# Editing a minibinder against a Prevotella helicase-associated domain

The target was a helicase-associated domain-containing protein from an unclassified Prevotella, possibly just one domain of it.

Target sequence: MARNREESWDAMYQLAVAYVMEHHQMPAKSNKEYANILNWWKYNRKKYNQGTLNNSHAEKLIELSKMRTIHELH

Starting binder, 94 residues: GFLRIVSKIRELFKEKAKGNEEMAEIAAEIGIKFLKKIKKKIAKMSLDDLADEAYEFLSEVKKNLKGYKGYIKFAKDAAVVYYENLKELKKEKQ

Structure prediction before any mutation:
């Protein structure tokens, strides 16, 4: 049984939050263990910058970005 | 250009290191190495790309300075300095 897209998005969001709360940054490019978090972040940031991310997801990305040492989200 | 940004980074890292010359020099060598990798393409990099590079720099500095007194705060401060100077270099190359 496939998880719906919203549940999958939220699952990745929760993983990203846990990582950033602990490390205050997204995983490094060389971190193969957490590459899924980094790839998820880059994909959603692209959609945010294009204006194609829904408002609920955009708000979550902003809050996630604020937890990082360098907050750069347009 | 490039050499001016390198000089500026060295000076600012010394300020952030608060007299720990070894921390400042290690961070500067890492920053210069990373700058050399991106200098030809920096004009075409987005601000998001520059922030990603600053986080790679932060990760590398923390790894190389583990054990120094105050290294985590210094690494974060240095990463902010590095990011601001990447933006300046990008602007000069456009």
């Amino acid at each position: 049984m496939a998880r719906n897209r919203e549940e999958s998005w939220d699952a990745m969001y929760q993983l990203a939050v846990a990582y950033v709360m602990e490390h205050h940054q997204m995983p490094a490019k060389s971190n193969k263990e957490y590459a899924n978090i980094l790839n998820w972040w880059k994909y959603n940031r692209k959609k945010y910058n294009q204006g194609t991310l829904n408002n609920s997801h955009a708000e979550k990305l902003i809050e996630l970005s604020k937890m990082r040492t360098i907050h750069e989200l347009h | 250009g490039f050499l001016r940004i390198v000089s500026k980074i060295r000076e600012l890292f010394k300020e952030k290191a608060k007299g720990n010359e070894e921390m400042a020099e290690i961070a500067a060598e890492i920053g210069i190495k990373f700058l050399k990798k991106i200098k030809k393409k920096i004009a075409k990099m987005s601000l998001d790309d520059l922030a990603d590079e600053a986080y790679e720099f932060l990760s590398e500095v923390k790894k190389n300075l583990k054990g120094y007194k105050g290294y985590i705060k210094f690494a974060k401060d240095a990463a902010v300095v590095y990011y601001e100077n990447l933006k300046e270099l990008k602007k000069e190359k456009q």

The site combined target helix residues H23, K42, R45 and N49 with loop stretches spanning H24 to S30 and R68 to H74. The starting binder had no reliable placement on the target.

Every structure and every effect described here came from computer prediction, with nothing measured. Each candidate was compared with the parent sequence, meaning the best binder up to that point.

## 1. L47I, D52A and Y55I

These helix 3 edits were predicted to be harmful. They reshaped a leucine, removed a negative charge and replaced an aromatic ring with a branched hydrocarbon. Neither version docked convincingly, so contacts could not explain the difference.

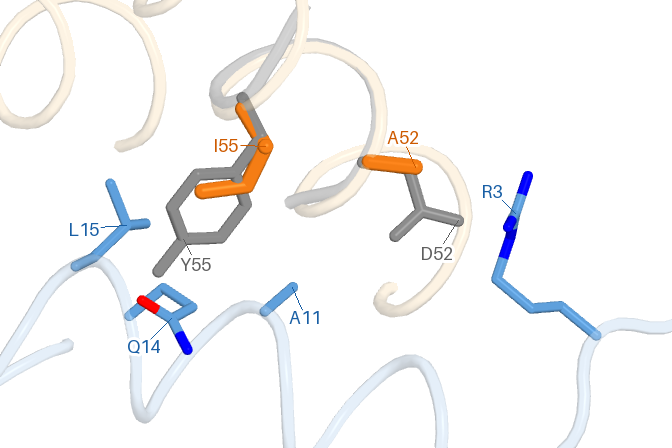
Y55I and D52A near target R3, A11, Q14 and L15, with the old binder overlaid on the new pose (old side chains gray, new ones orange, target residues blue). Here and below, any dashes link polar atoms that lie close in one sampled model; the text goes by what most predictions agree on, which may be fewer bonds.

## 2. D52E and Y83F

The pair was predicted to bind worse. It lengthened an acid on helix 3 and took the hydroxyl off a tyrosine on helix 4, leaving the binder's position still uncertain.

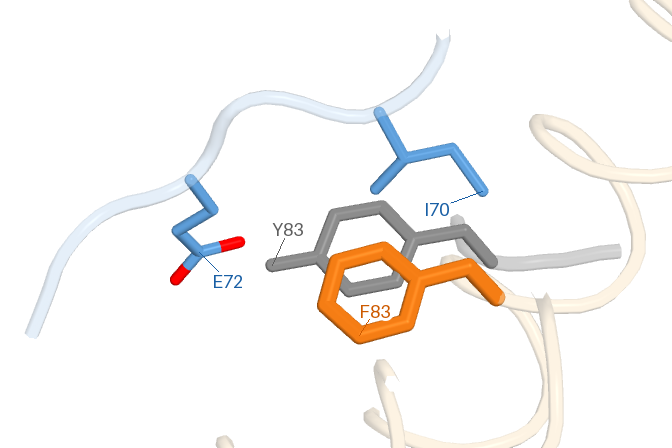
Y83F beside target I70 and E72.

## 3. L47E and S59A

Predicted binding was worse with these edits. Helix 3 gained a charge and lost a hydroxyl, but no dependable interface emerged to show why that mattered.

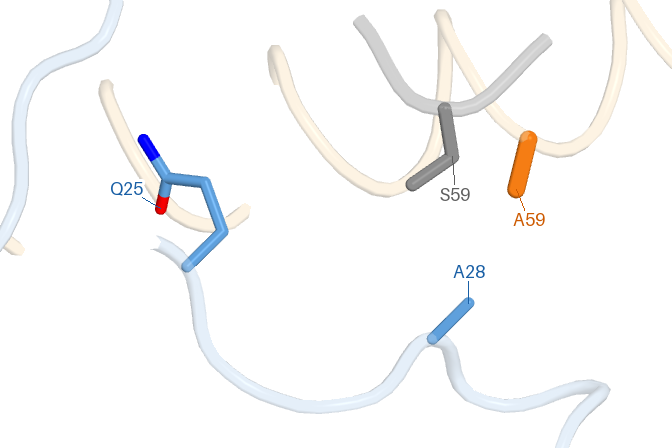
S59A with target Q25 and A28.

## 4. L47R, E56Y and L58H

This trio was predicted to be harmful. Two helix 3 leucines became polar and an acid became aromatic, again without a trustworthy pose. The starting binder remained the parent sequence.

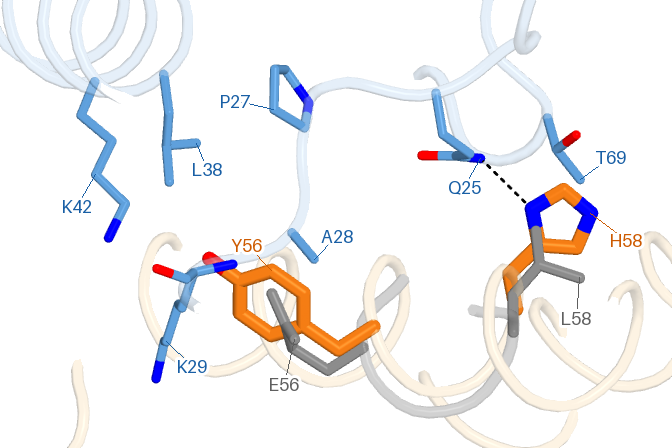
E56Y and L58H among target residues including Q25, A28, K29 and T69.

## 5. A51M and K76E

This candidate was predicted to bind better, and it settled into a defined pose. On helix 3, M51 packed against target I70 and E72, while E76 on helix 4 rested against target T69.

Methionine's flexible reach may have helped, as may exchanging a positive charge for a negative one near a site rich in basic residues. The two effects could not be separated, and both edits entered the parent sequence.

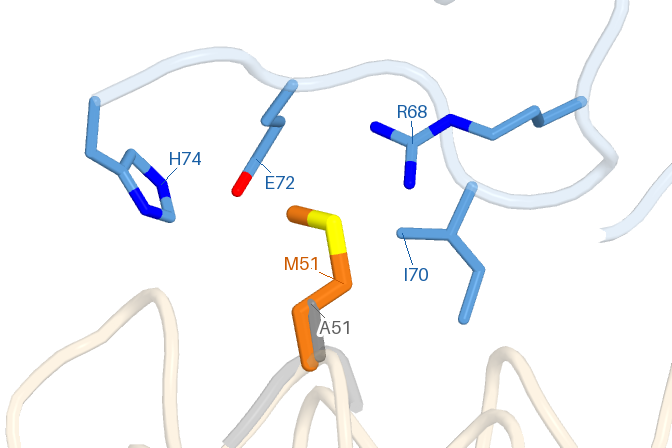
A51M alongside target R68, I70, E72 and H74.

## 6. L47D

On its own, this edit was predicted to be harmful. Binder L47 had lain against target H74, and with aspartate there the pose became uncertain. A short, charged side chain probably could not cover the histidine ring as leucine had.

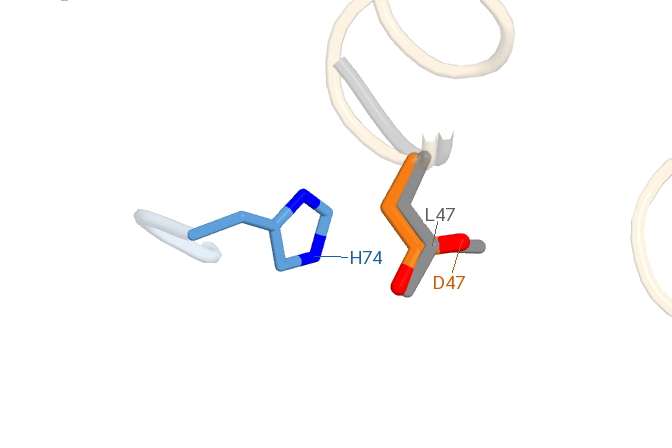
L47D and target H74, with the variant overlaid on the earlier pose.

## 7. S7D, K62Q and Y83F

Together, these were predicted to bind worse, with no clear docking position. Binder S7, on helix 1, had made no lasting target contact. K62 on helix 3 had hydrogen-bonded to target Q25 and the H23 backbone, while Y83 had packed on target I70 and E72 and hydrogen-bonded to E72.

Glutamine is shorter than lysine, and phenylalanine lacks a hydroxyl, so either could have disrupted those bonds.

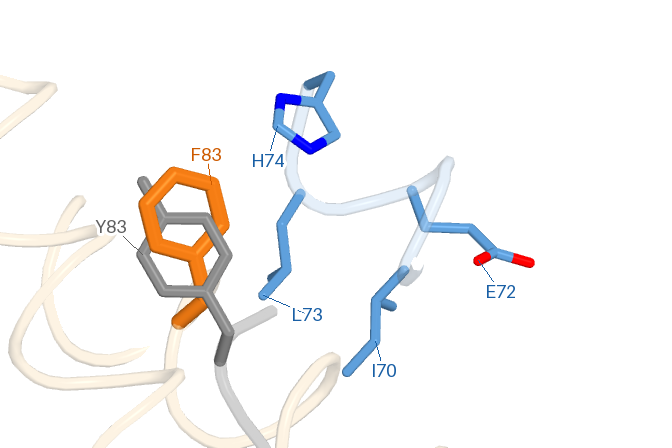
Y83F near target I70, E72, L73 and H74.

## 8. M51F and S59W

The two aromatic replacements were predicted to be harmful, and the binder's placement became unreliable. M51 had fitted against target I70 and E72, and S59 had hydrogen-bonded to target Q25. Rigid rings may have crowded the interface at either spot.

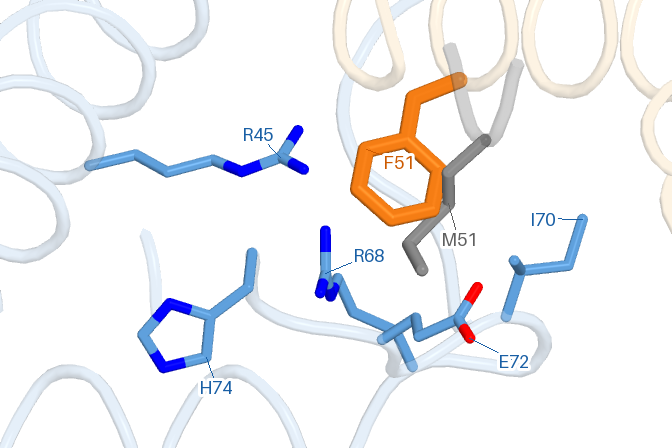
M51F amid target R45, R68, I70, E72 and H74.

## 9. D52W and S59L

This candidate was predicted to bind far worse and had no settled pose. Binder D52 had formed a salt bridge with target R45, which tryptophan cannot make. Leucine likewise could not supply S59's hydrogen bond to target Q25. Losing both polar links at once plausibly explained the drop.

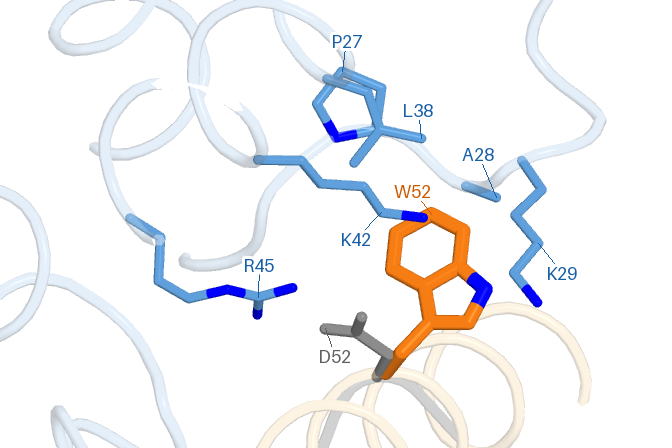
D52W near target A28, K29, K42 and R45, with the variant overlaid on the earlier pose.

## 10. E56K

This charge reversal on helix 3 was predicted to bind far better. Binder E56 had packed on target A28 and K29 and hydrogen-bonded to the K29 backbone, yet K56 made no persistent contact.

The gains lay elsewhere. Binder D49 formed a salt bridge with target K29, Y55 packed on target T69, and M51 exchanged target E72 for H74. Binder D48 lost its packing on target R45 and its hydrogen bond to N49. The benefit may have come from this rearrangement, since the lysine's own contacts did not explain it. E56K was carried forward.

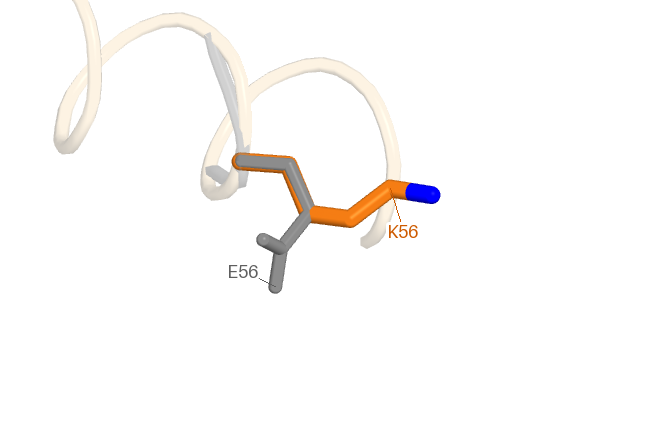
E56K, with the old binder overlaid on the new pose and no target residue close enough to draw.

## 11. L47N and E76A

Far worse binding was predicted for this pair, which left the docking uncertain. Binder L47 had packed on target H74, and E76 on target T69. Both replacements offered less surface for packing, and the asparagine echoed the short, polar aspartate of candidate 6.

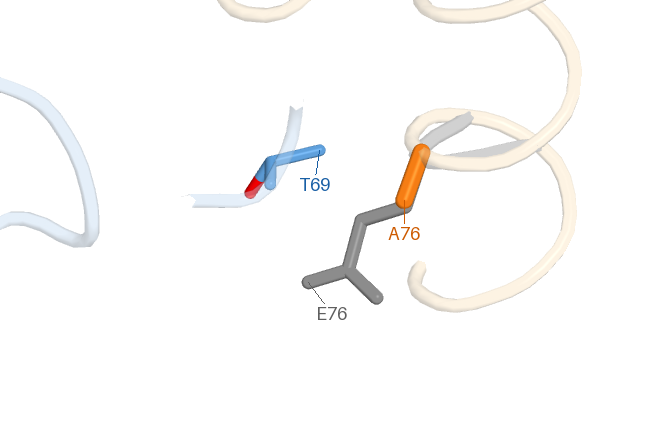
E76A and target T69, with the variant overlaid on the earlier pose.

## 12. E76Q and Y83F

These modest helix 4 edits were predicted to be very harmful, and no reliable pose remained. Glutamine kept the size of E76, beside target T69, but dropped its charge. Phenylalanine kept the ring of Y83 but could not hydrogen-bond to target E72. Shape alone was apparently insufficient at one or both positions.

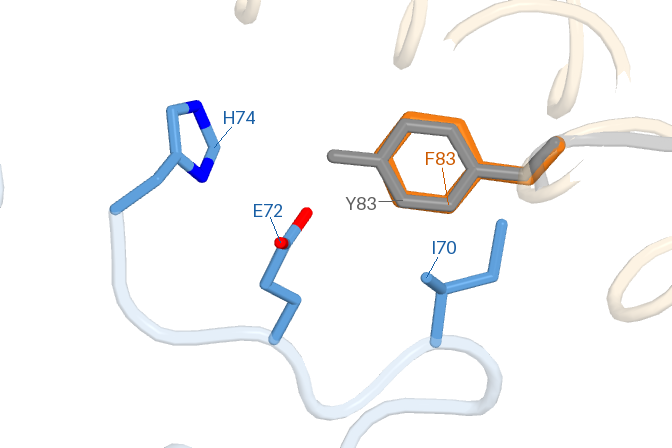
Y83F with target I70, E72 and H74, the variant overlaid on the earlier pose.

## 13. L47D and A54K

The combination was predicted to bind far worse, without a credible placement. L47D again removed the leucine that had covered target H74. Binder A54 had only grazed target I70, and a long, charged lysine may have suited that hydrophobic neighbor poorly, although L47D had already been unfavorable alone.

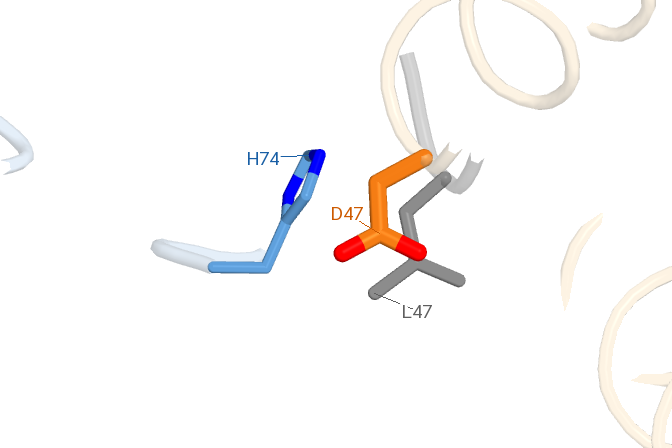
L47D by target H74, with the variant overlaid on the earlier pose.

## 14. D49E and D52Q

These edits were predicted to be strongly harmful, and the pose lost its definition. Binder D49 had formed a salt bridge with target K29, while D52 had brushed target A28 and K29. Lengthening one acid and neutralizing the other may have upset the charge pairing around that lysine.

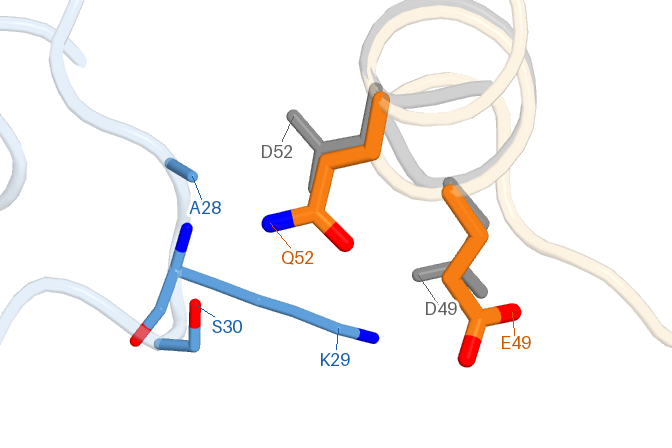
D52Q and D49E near target A28, K29 and S30, with the variant overlaid on the earlier pose.

## 15. Y55D, K56E and K62R

This candidate was predicted to bind better, in a shifted pose. Binder Y55 had packed on target Q25, T69 and I70 and hydrogen-bonded to the backbones of H24 and I70. The smaller D55 instead used its own backbone to bond with target Q25.

Neither binder lysine had held a steady contact in the parent sequence. The restored E56 regained its packing on target A28 and K29 and its bond to the K29 backbone, while R62 hydrogen-bonded to target Q25 and the H23 backbone.

Binder D48 returned to target R45 and N49, and M51 to E72. The salt bridge from binder D49 to target K29 disappeared, as did K87's packing on target E72. All three edits were kept, and the reversal at 56 suggested that its preferred residue depended on its neighbors.

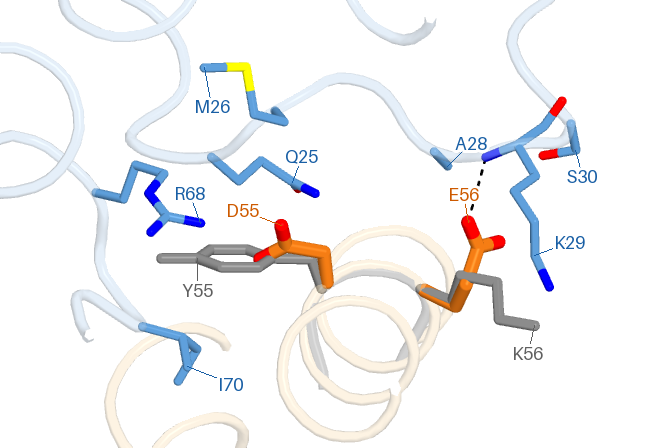
Y55D and K56E near target Q25, A28, K29, R68 and I70, with the old binder overlaid on the new pose.

## 16. F34L and M51S

The pair was predicted to be helpful. Binder position 34, on helix 2, had no steady target contact before or after. S51 gave up methionine's packing on target I70 and E72 and only skimmed R45, R68 and I70.

Binder E56 traded its packing on target A28 and K29 for hydrogen bonds to the side chain and backbone of S30, while S59 lost its bond to target Q25. A smaller residue at 51 may have let helix 3 reseat, though F34L could have contributed indirectly. Both joined the parent sequence.

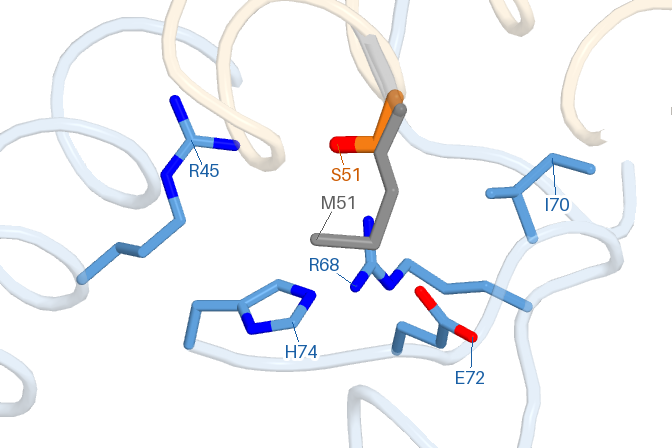
M51S with target R45, R68, I70, E72 and H74.

## 17. E60I

This edit was predicted to be harmless, leaving binding about the same. Binder E60 had made only glancing contact with target S30, and I60 made none consistently. This edge of helix 3 seemed to contribute little, and the edit was not kept.

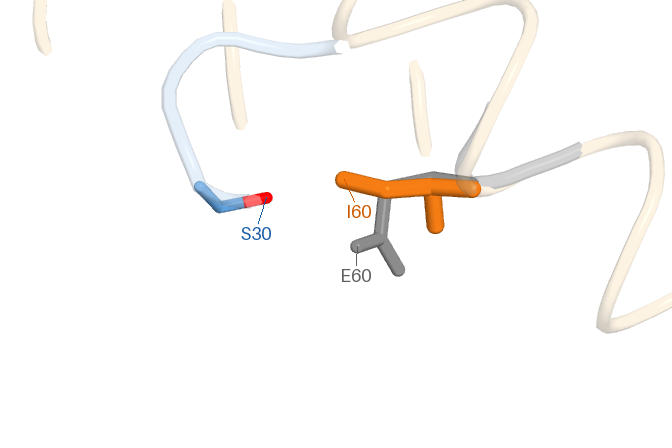
E60I next to target S30.

## 18. D55E and Y83F

Worse binding was predicted for this candidate. Binder E55 kept the backbone bond to target Q25 and added packing on Q25 and M26, a hydrogen bond to the M26 backbone and a salt bridge with R68. F83 still packed on target I70 and E72 but lost the hydrogen bond to E72, and binder E76 stopped packing on target H24.

Those losses may have outweighed the additions, although neither edit was tested alone.

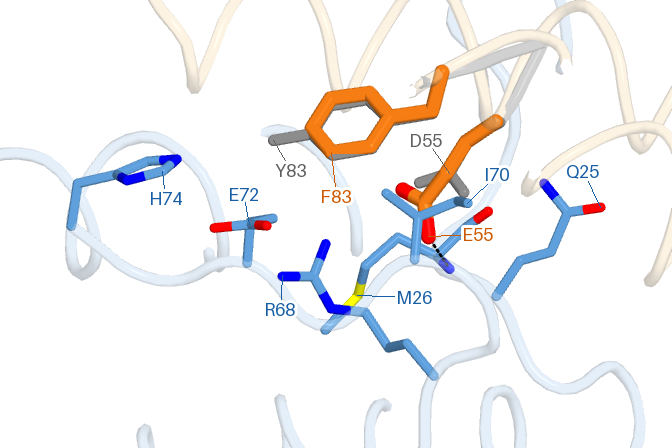
D55E and Y83F among target Q25, M26, R68, I70, E72 and H74.

## 19. D55T

This single edit was predicted to bind far worse. Binder T55 packed on target Q25 and A28 but lacked the backbone bond to Q25. Binder R62 also lost its bond to Q25, and both L58 and E76 came off target T69. Threonine's branching near the backbone, or the missing charge, may have unsettled helix 3 in this pose.

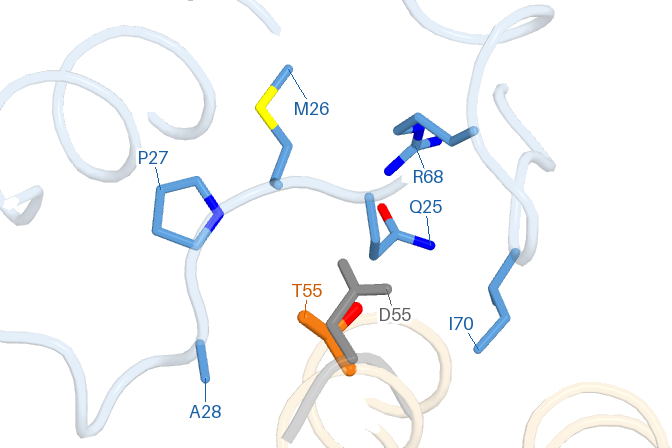
D55T near target Q25, M26, P27, A28, R68 and I70.

## The best design and what the target wants

Candidate 16 was the best overall, with a confidently modelled interface and far better predicted binding than the start. It carried F34L, M51S, Y55D, K62R and K76E, with position 56 back at its original glutamate.

Final sequence: GFLRIVSKIRELFKEKAKGNEEMAEIAAEIGIKLLKKIKKKIAKMSLDDLSDEADEFLSEVRKNLKGYKGYIKFAEDAAVVYYENLKELKKEKQ

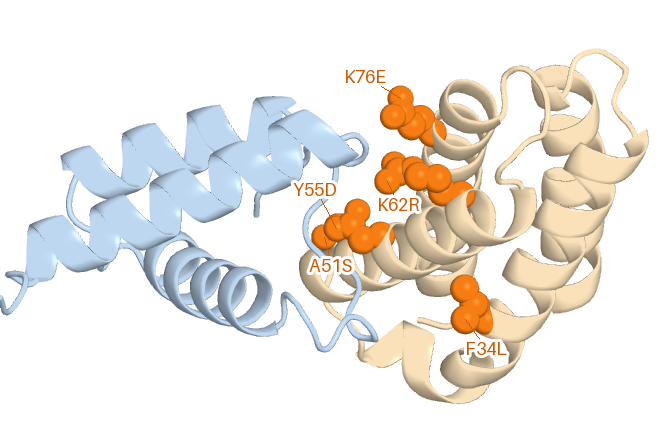
The final complex, with the target pale blue, the binder pale orange and side chains that differ from the start as orange spheres.

The predictions favored an acidic face on binder helix 3. D48 and D52 formed salt bridges with target R45, D48 also hydrogen-bonded to N49, and E53 paired with target K29. Binder D55 held target Q25 through its backbone, E56 bonded to target S30 and the K29 backbone, and the long, basic R62 reached target H23 and Q25.

Close packing came from binder L47 on target H74, the small A54 on I70, and L58 on Q25 and T69. On helix 4, the models favored glutamate at 76 against target H24 and T69, and tyrosine at 83 against I70 and E72. Binder K87 formed a salt bridge with target E72, while E84 sat close to that same acid, a possible repulsion left untested.

The clearest predicted things to avoid were aspartate at binder position 47 and threonine at 55, each harmful alone. Large rings at 51, 52 or 59, a neutral residue at 76 and phenylalanine at 83 also appeared only in candidates predicted to bind worse, though always alongside other edits.